User: What surface does the binder cover on this target, a glyoxalase from an unclassified Polaribacter, or possibly one domain of it?

Target sequence: MDARKDLRPVLPTIEETDKCSVEEKFQNETLRQIIKLQHYLLIALFKTYAFTRKTDLQTTSEQRIKRFIESALSKDLAFKNRLIGVIIGQFTMEELEIYKENSSEFNKRILAILKKRLKDSLSELVPKASIL

Starting minibinder: DEESEDEDDRLFELAMEHARQIAAAEGDPSAFSPSSSDGRASQAFWELMRAFLAGDLDRFRRLLRQ

Backbone model:
Amino acid sequence: MDARKDLRPVLPTIEETDKCSVEEKFQNETLRQIIKLQHYLLIALFKTYAFTRKTDLQTTSEQRIKRFIESALSKDLAFKNRLIGVIIGQFTMEELEIYKENSSEFNKRILAILKKRLKDSLSELVPKASIL
Amino acid sequence: DEESEDEDDRLFELAMEHARQIAAAEGDPSAFSPSSSDGRASQAFWELMRAFLAGDLDRFRRLLRQ
């Protein structure tokens, strides 16, 4: 029994008429579930990253925050690999074996999903002050 | 907007290129990493990034001249 799968959220799956293999669909759904499971940790890790770099996201435009997210996950190898590790850490051993056979492709998929999730969560990265 | 996106892309690329030039001048162009707080190239990159994120173009241009 693999208890790690029991922690994952049940998500509505949007069925699309693509030609992805059954294995690719399963892997993509698993990655989406894990990334959603880790959502608040990912937000906290990015906020810590910005704080460590002494950046003030509250005065930064949304466009520049999105560029900052892209830079962090594309150009900062240590931070990028830390986030990939958070996702991989939730794999079952069977999923890890699948990942190892095609890690470069899965890393690209993980990073694409992470970038989109962070860019779609700007209100959580920069909470509005309750006072002007 | 889209005009702001083009300018932001250019500023980001200038920050990356400036840091790579510093790393190359120190004899190790592969040594540049935004994660390192100890390298001169990384420190220069993050000073530029802070100016970029703040929208302080005067400061950004001054840093590029260093």
């Amino acid at each position: 029994m693999d208890a790690r799968k029991d922690l994952r959220p049940v998500l509505p799956t949007i069925e699309e008429t693509d030609k992805c293999s059954v294995e690719e669909k399963f892997q993509n759904e698993t990655l989406r579930q894990i990334i959603k499971l880790q959502h608040y940790l990912l937000i906290a890790l990015f906020k810590t990253y910005a704080f460590t770099r002494k950046t003030d996201l509250q005065t930064t435009s949304e466009q520049r925050i999105k560029r900052f997210i892209e830079s962090a996950l594309s150009k900062d190898l240590a931070f990028k690999n830390r986030l990939i590790g958070v996702i991989i850490g939730q794999f079952t051993m069977e999923e890890l074996e699948i990942y190892k056979e095609n890690s470069s492709e899965f890393n690209k998929r993980i990073l694409a999903i992470l970038k989109k999730r962070l860019k779609d969560s700007l209100s959580e990265l920069v909470p509005k002050a309750s006072i002007l | 907007d889209e005009e702001s996106e083009d300018e932001d892309d250019r500023l980001f690329e200038l920050a990356m290129e400036h840091a790579r030039q510093i790393a190359a001048a120190e004899g190790d162009p592969s040594a540049f990493s935004p994660s390192s707080s100890d390298g001169r190239a990384s420190q220069a990159f993050w000073e530029l990034m802070r100016a970029f994120l703040a929208g302080d173009l005067d400061r950004f241009r001054r840093l590029l001249r260093q």

Expert: It covers a largely helical patch with adjoining loops. The target's Y49 and F68 offer aromatic surface amid the basic R53, R64, R67 and K75, with T55, T60, Q63 and D76 nearby. The binder meets it with its first two helices and the loop between them. All structures and binding effects here are a model's predictions, presumably reasonable, but not measurements.

User: What happens with D1N and L53G together in the binder?

Expert: This variant is expected to be a much weaker binder than the start. D1 only grazes the target's Q63, whereas L53, in the second helix, rests against the target's T55, T60, R64 and F68. The variant has no reliable predicted placement. Losing the leucine side chain is the likelier cause, though the swaps are not separated.

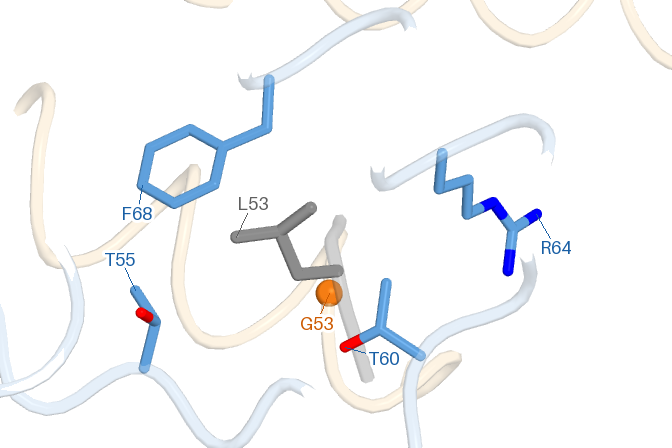
L53G overlaid on the earlier pose near target T55, T60, R64 and F68, with the old side chain gray, the new residue orange and the target's residues blue. Throughout, dashed lines are the polar contacts of just the one model drawn; a bond that most other predictions lack is treated as absent in the text.

User: What about D8M, in the first helix?

Expert: A stronger binder is expected. The aspartate hydrogen-bonds to the target's Q63 and forms a salt bridge with its R64. Methionine gives up those bonds but lies against Q63, R64 and R67, and covering the carbon stretches of these long side chains may compensate. This becomes the current lead.

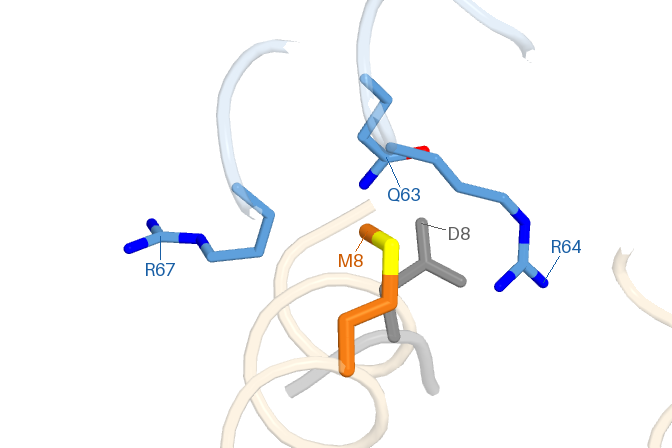
D8M beside target Q63, R64 and R67.

User: And M8F with S35E?

Expert: The pair is expected to make a far weaker binder, with no dependable pose. In the current lead, M8 lies along the target's Q63, R64 and R67, while the loop residue S35 touches the target's Y49 and hydrogen-bonds with R53, D76 and the F79 backbone. A rigid ring might fit poorly, or glutamate might repel D76; either could be responsible.

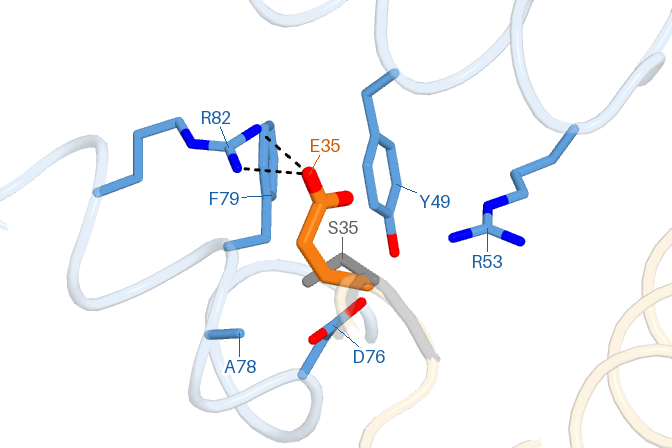
S35E with target Y49, R53, D76, A78, F79 and R82.

User: How does P34M fare in the loop?

Expert: It is expected to be a much stronger binder. In the current lead, proline rests only on the target's D76, while methionine also reaches S71 and K75. The binder's S35 gains hydrogen bonds to the target's L77 and A78 backbone, and its F52 gains contact with R67, although its S33 loses bonds to D76 and A78 and its M8 leaves R67. Longer reach and a freer backbone plausibly let the loop settle better. The current lead now carries M8 and M34.

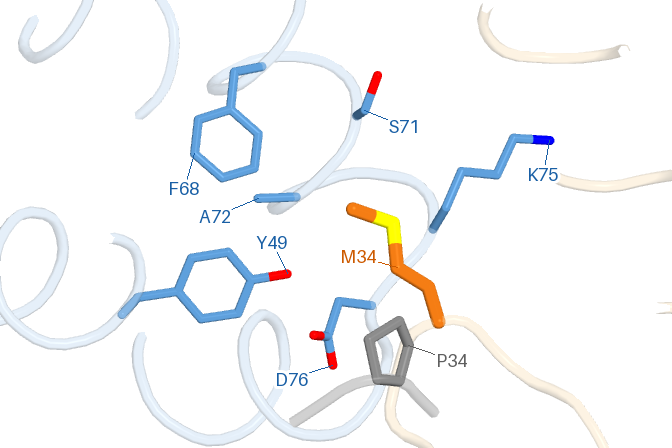
P34M among target Y49, F68, S71, A72, K75 and D76.

User: What does D9I do?

Expert: Expect a much weaker binder. D9, in the first helix, forms a salt bridge with the target's R67. Isoleucine cannot, and the model finds no convincing pose, suggesting that this charge pair helps position the helix.

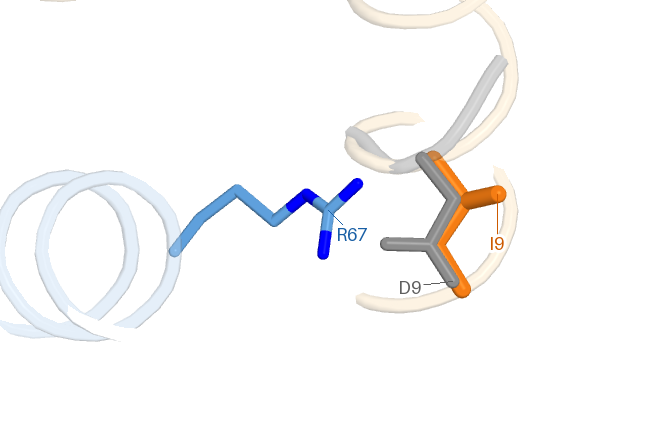
D9I overlaid on the earlier pose beside target R67.

User: And L53A?

Expert: This too is expected to be a far weaker binder, with its placement uncertain. A methyl group probably cannot fill the space leucine occupies among the target's T55, T60, R64 and F68.

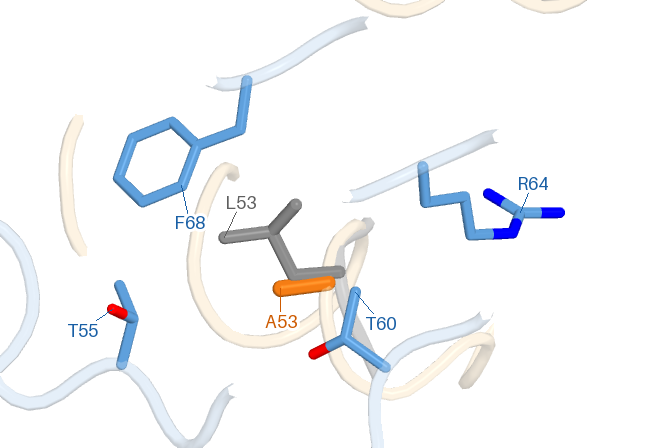
L53A overlaid on the earlier pose near target T55, T60, R64 and F68.

User: What about the neighboring swap, F52G?

Expert: A much weaker binder is expected. The binder's F52 lies against the target's R64 and R67, and its backbone hydrogen-bonds to R64. With glycine, no trustworthy pose emerges. Aromatic rings suit arginine side chains, and glycine may both remove that contact and loosen the helix.

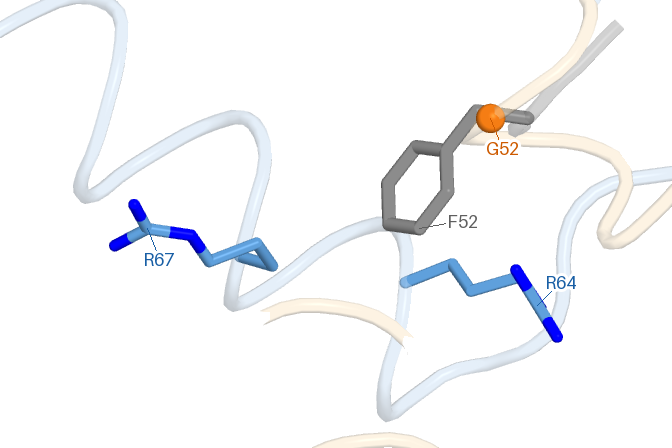
F52G overlaid on the earlier pose beside target R64 and R67.

User: Suppose M8D is combined with S37L.

Expert: That variant is expected to be a stronger binder. Methionine's contact with the target's Q63 and R64 gives way to the original hydrogen bond and salt bridge. In the loop, S37 has no consistent partner, whereas leucine leans on the target's R53. The binder's S4 gains a backbone hydrogen bond to Q63, and its W46 loses touch with T55.

Since methionine earlier outdid aspartate, leucine is a tempting explanation, but the loop has changed since then and neither swap is isolated here. The current lead now has D8, M34 and L37.

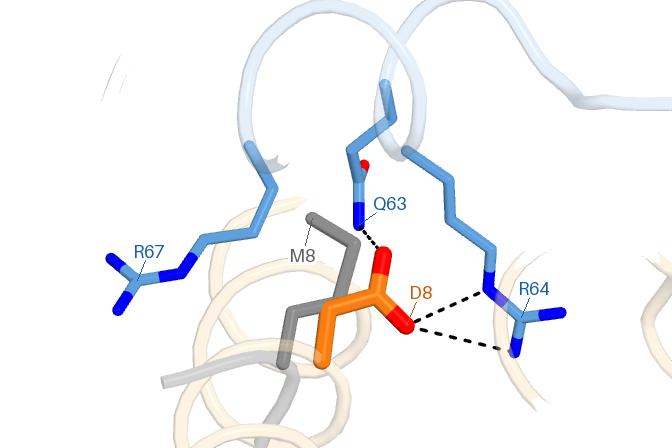
M8D beside target Q63, R64 and R67.

User: What comes of D8E with A54L?

Expert: The expected result is a much weaker binder. Glutamate keeps the salt bridge to the target's R64 but loses the hydrogen bond to Q63. Binder position 54, in the second helix, only skims the target with either side chain. The binder's E13 gains a salt bridge to K75, while its S4 backbone bond to Q63 goes, as do the contacts of its F12 with R67 and its M49 with F68. The helices may shift, but neither swap can be singled out.

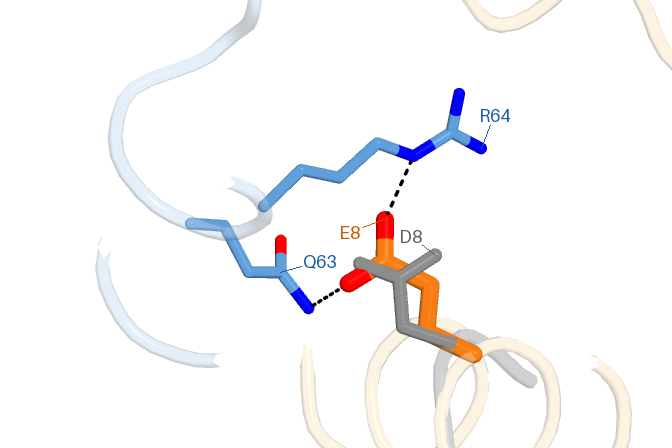
D8E beside target Q63 and R64.

User: And D8S with S35H?

Expert: Together they are expected to give a far weaker binder. Serine at position 8 hardly reaches the target's Q63 and loses R64. Histidine bonds to the target's R53 and D76 and touches A78, but gives up S35's bonds to the L77 and A78 backbone. The binder's E3 picks up Q63 and R64, and its D9 presses on R67, while its S4 loses a bond to Q63. The new contacts apparently do not offset the losses at one or both positions.

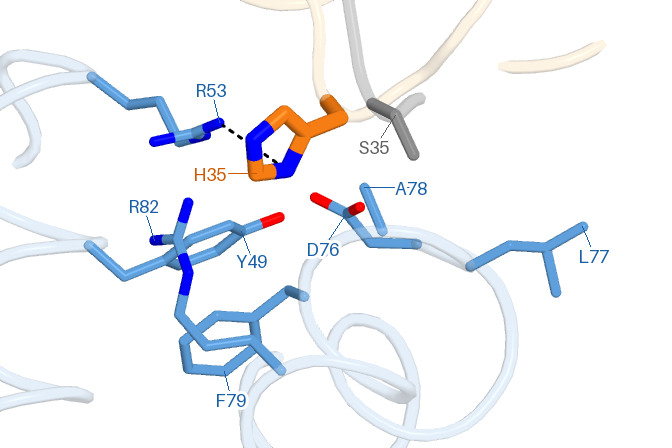
S35H with target Y49, R53, D76, L77, A78, F79 and R82.

User: How about L53I with L57I?

Expert: This variant is expected to be a much weaker binder. I53 keeps the target's T55, T60 and F68 but loses R64. Position 57, in the binder's third helix, just brushes R64 either way. Isoleucine branches close to the backbone, which may suit the site or the helices poorly, though so small a contact change does not fully explain the drop.

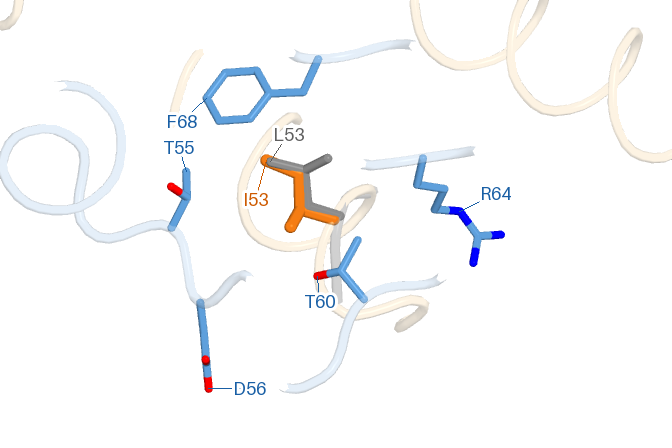
L53I among target T55, D56, T60, R64 and F68.

User: What does L53N give?

Expert: It is expected to be a far weaker binder. Asparagine keeps the backbone bond to the target's T60, but of leucine's packing partners only T55 remains. The binder's S4, M49 and R50 also lose contacts with Q63, F68 and T55, respectively. A polar amide seems a poor substitute despite its similar shape.

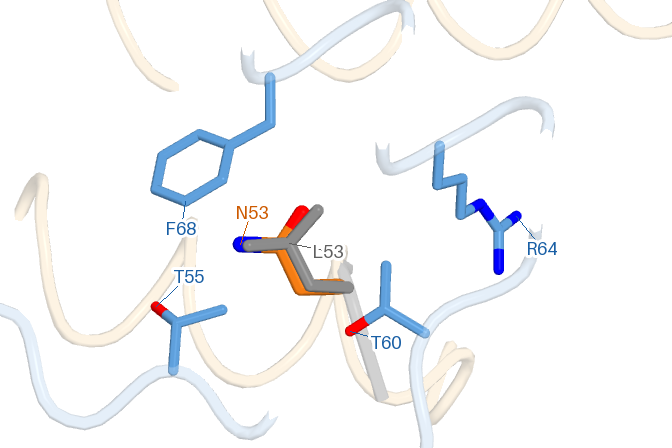
L53N among target T55, T60, R64 and F68.

User: And S35R together with F52D?

Expert: A much weaker binder is expected, with no credible placement. Arginine replaces the small serine bonded to the target's D76, L77 and A78, and aspartate removes the ring lying on R64 and R67. Both offer charges opposite to nearby target residues, so charge matching alone seems insufficient, though their separate effects are unknown.

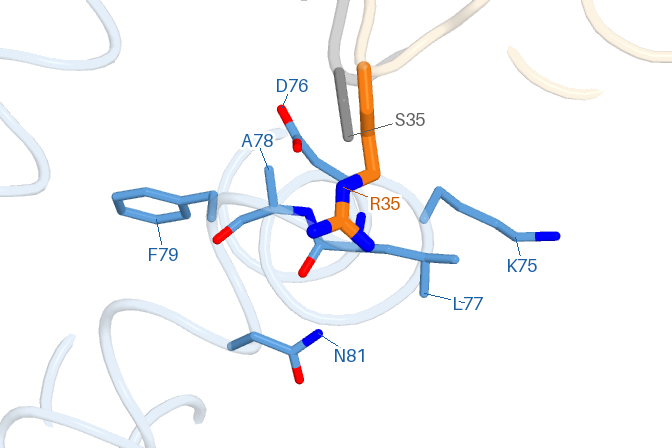
S35R overlaid on the earlier pose near target K75, D76, L77, A78, F79 and N81.

User: What about L53F?

Expert: It is expected to be a far weaker binder. Phenylalanine still touches the target's T55, T60, R64 and F68, but the backbone bond to T60 disappears. The binder's S4, M49 and R50 again lose their contacts with Q63, F68 and T55. The larger ring may push the partners out of alignment.

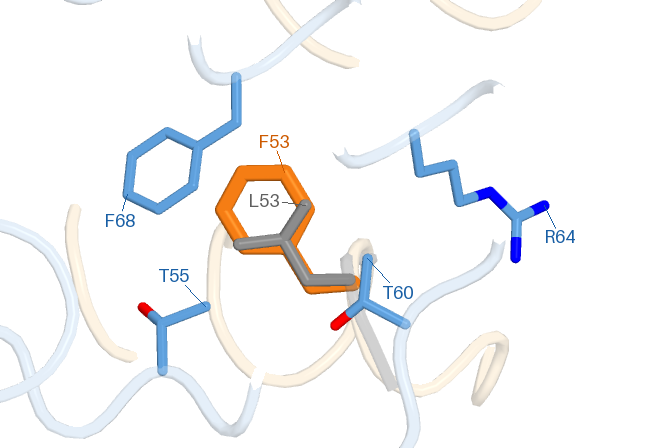
L53F among target T55, T60, R64 and F68.

User: How does W46N fare?

Expert: Expect a much weaker binder. W46, in the second helix, spans the target's Y49, R53 and F68. Asparagine yields no reliable pose, probably because it is too small and polar to cover that surface.

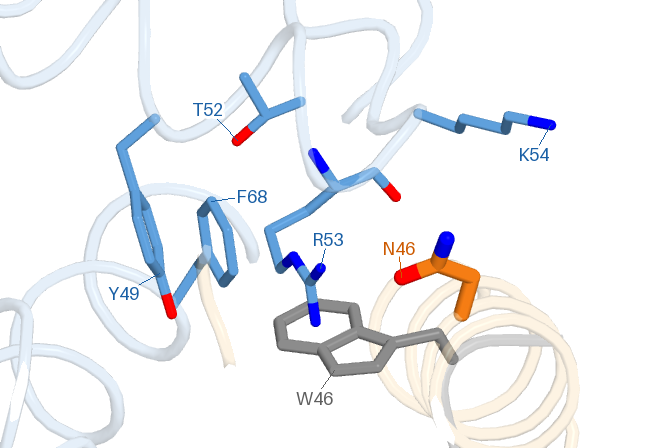
W46N with target Y49, T52, R53, K54 and F68.

User: And F12R?

Expert: The variant is expected to be a far weaker binder, and its pose is unresolved. F12, in the first helix, sits against the target's R67, S71 and K75. Arginine removes the ring and brings positive charge near basic residues, and both effects could hurt.

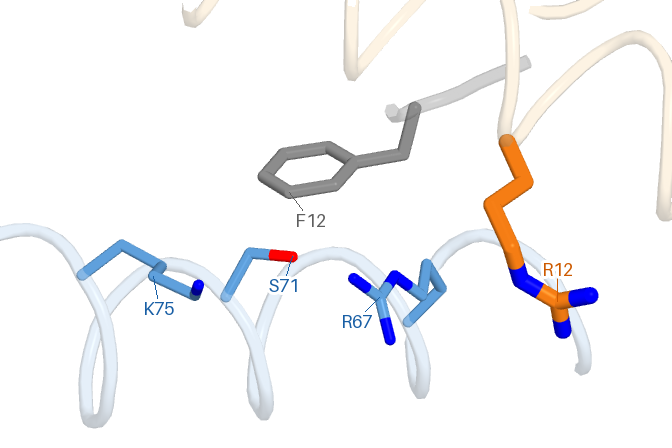
F12R overlaid on the earlier pose near target R67, S71 and K75.

User: Which design is best overall?

Expert: The one carrying P34M and S37L, with position 8 back to aspartate. It is expected to be a much stronger binder than the start, and its interface is predicted with confidence.

Final sequence: DEESEDEDDRLFELAMEHARQIAAAEGDPSAFSMSSLDGRASQAFWELMRAFLAGDLDRFRRLLRQ

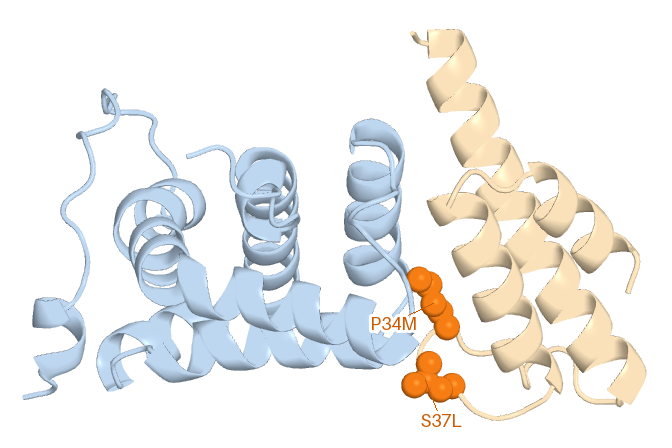
The final complex, with the target pale blue, the binder pale orange and the side chains that differ from the start as orange spheres.

User: So what does this target want from a binder?

Expert: The predictions favor well-fitted nonpolar side chains supported by acidic ones. In the binder's second helix, that means W46 over the target's Y49, R53 and F68, F52 against R64 and R67, and L53 among T55, T60, R64 and F68. In the first helix, they favor F12 against R67, S71 and K75, and D9 paired with R67. Position 8 accommodates aspartate or methionine beside Q63 and R64.

In the binder's loop, M34 reaching the target's S71, K75 and D76 gives the clearest predicted gain. A small hydrogen-bonding S35 near D76 and a nonpolar L37 on R53 also look suitable, though neither position is varied alone.

The predictions argue against removing the binder's aromatic rings at 12, 46 or 52, making position 9 nonpolar, or replacing L53 with something smaller, more polar or bulkier.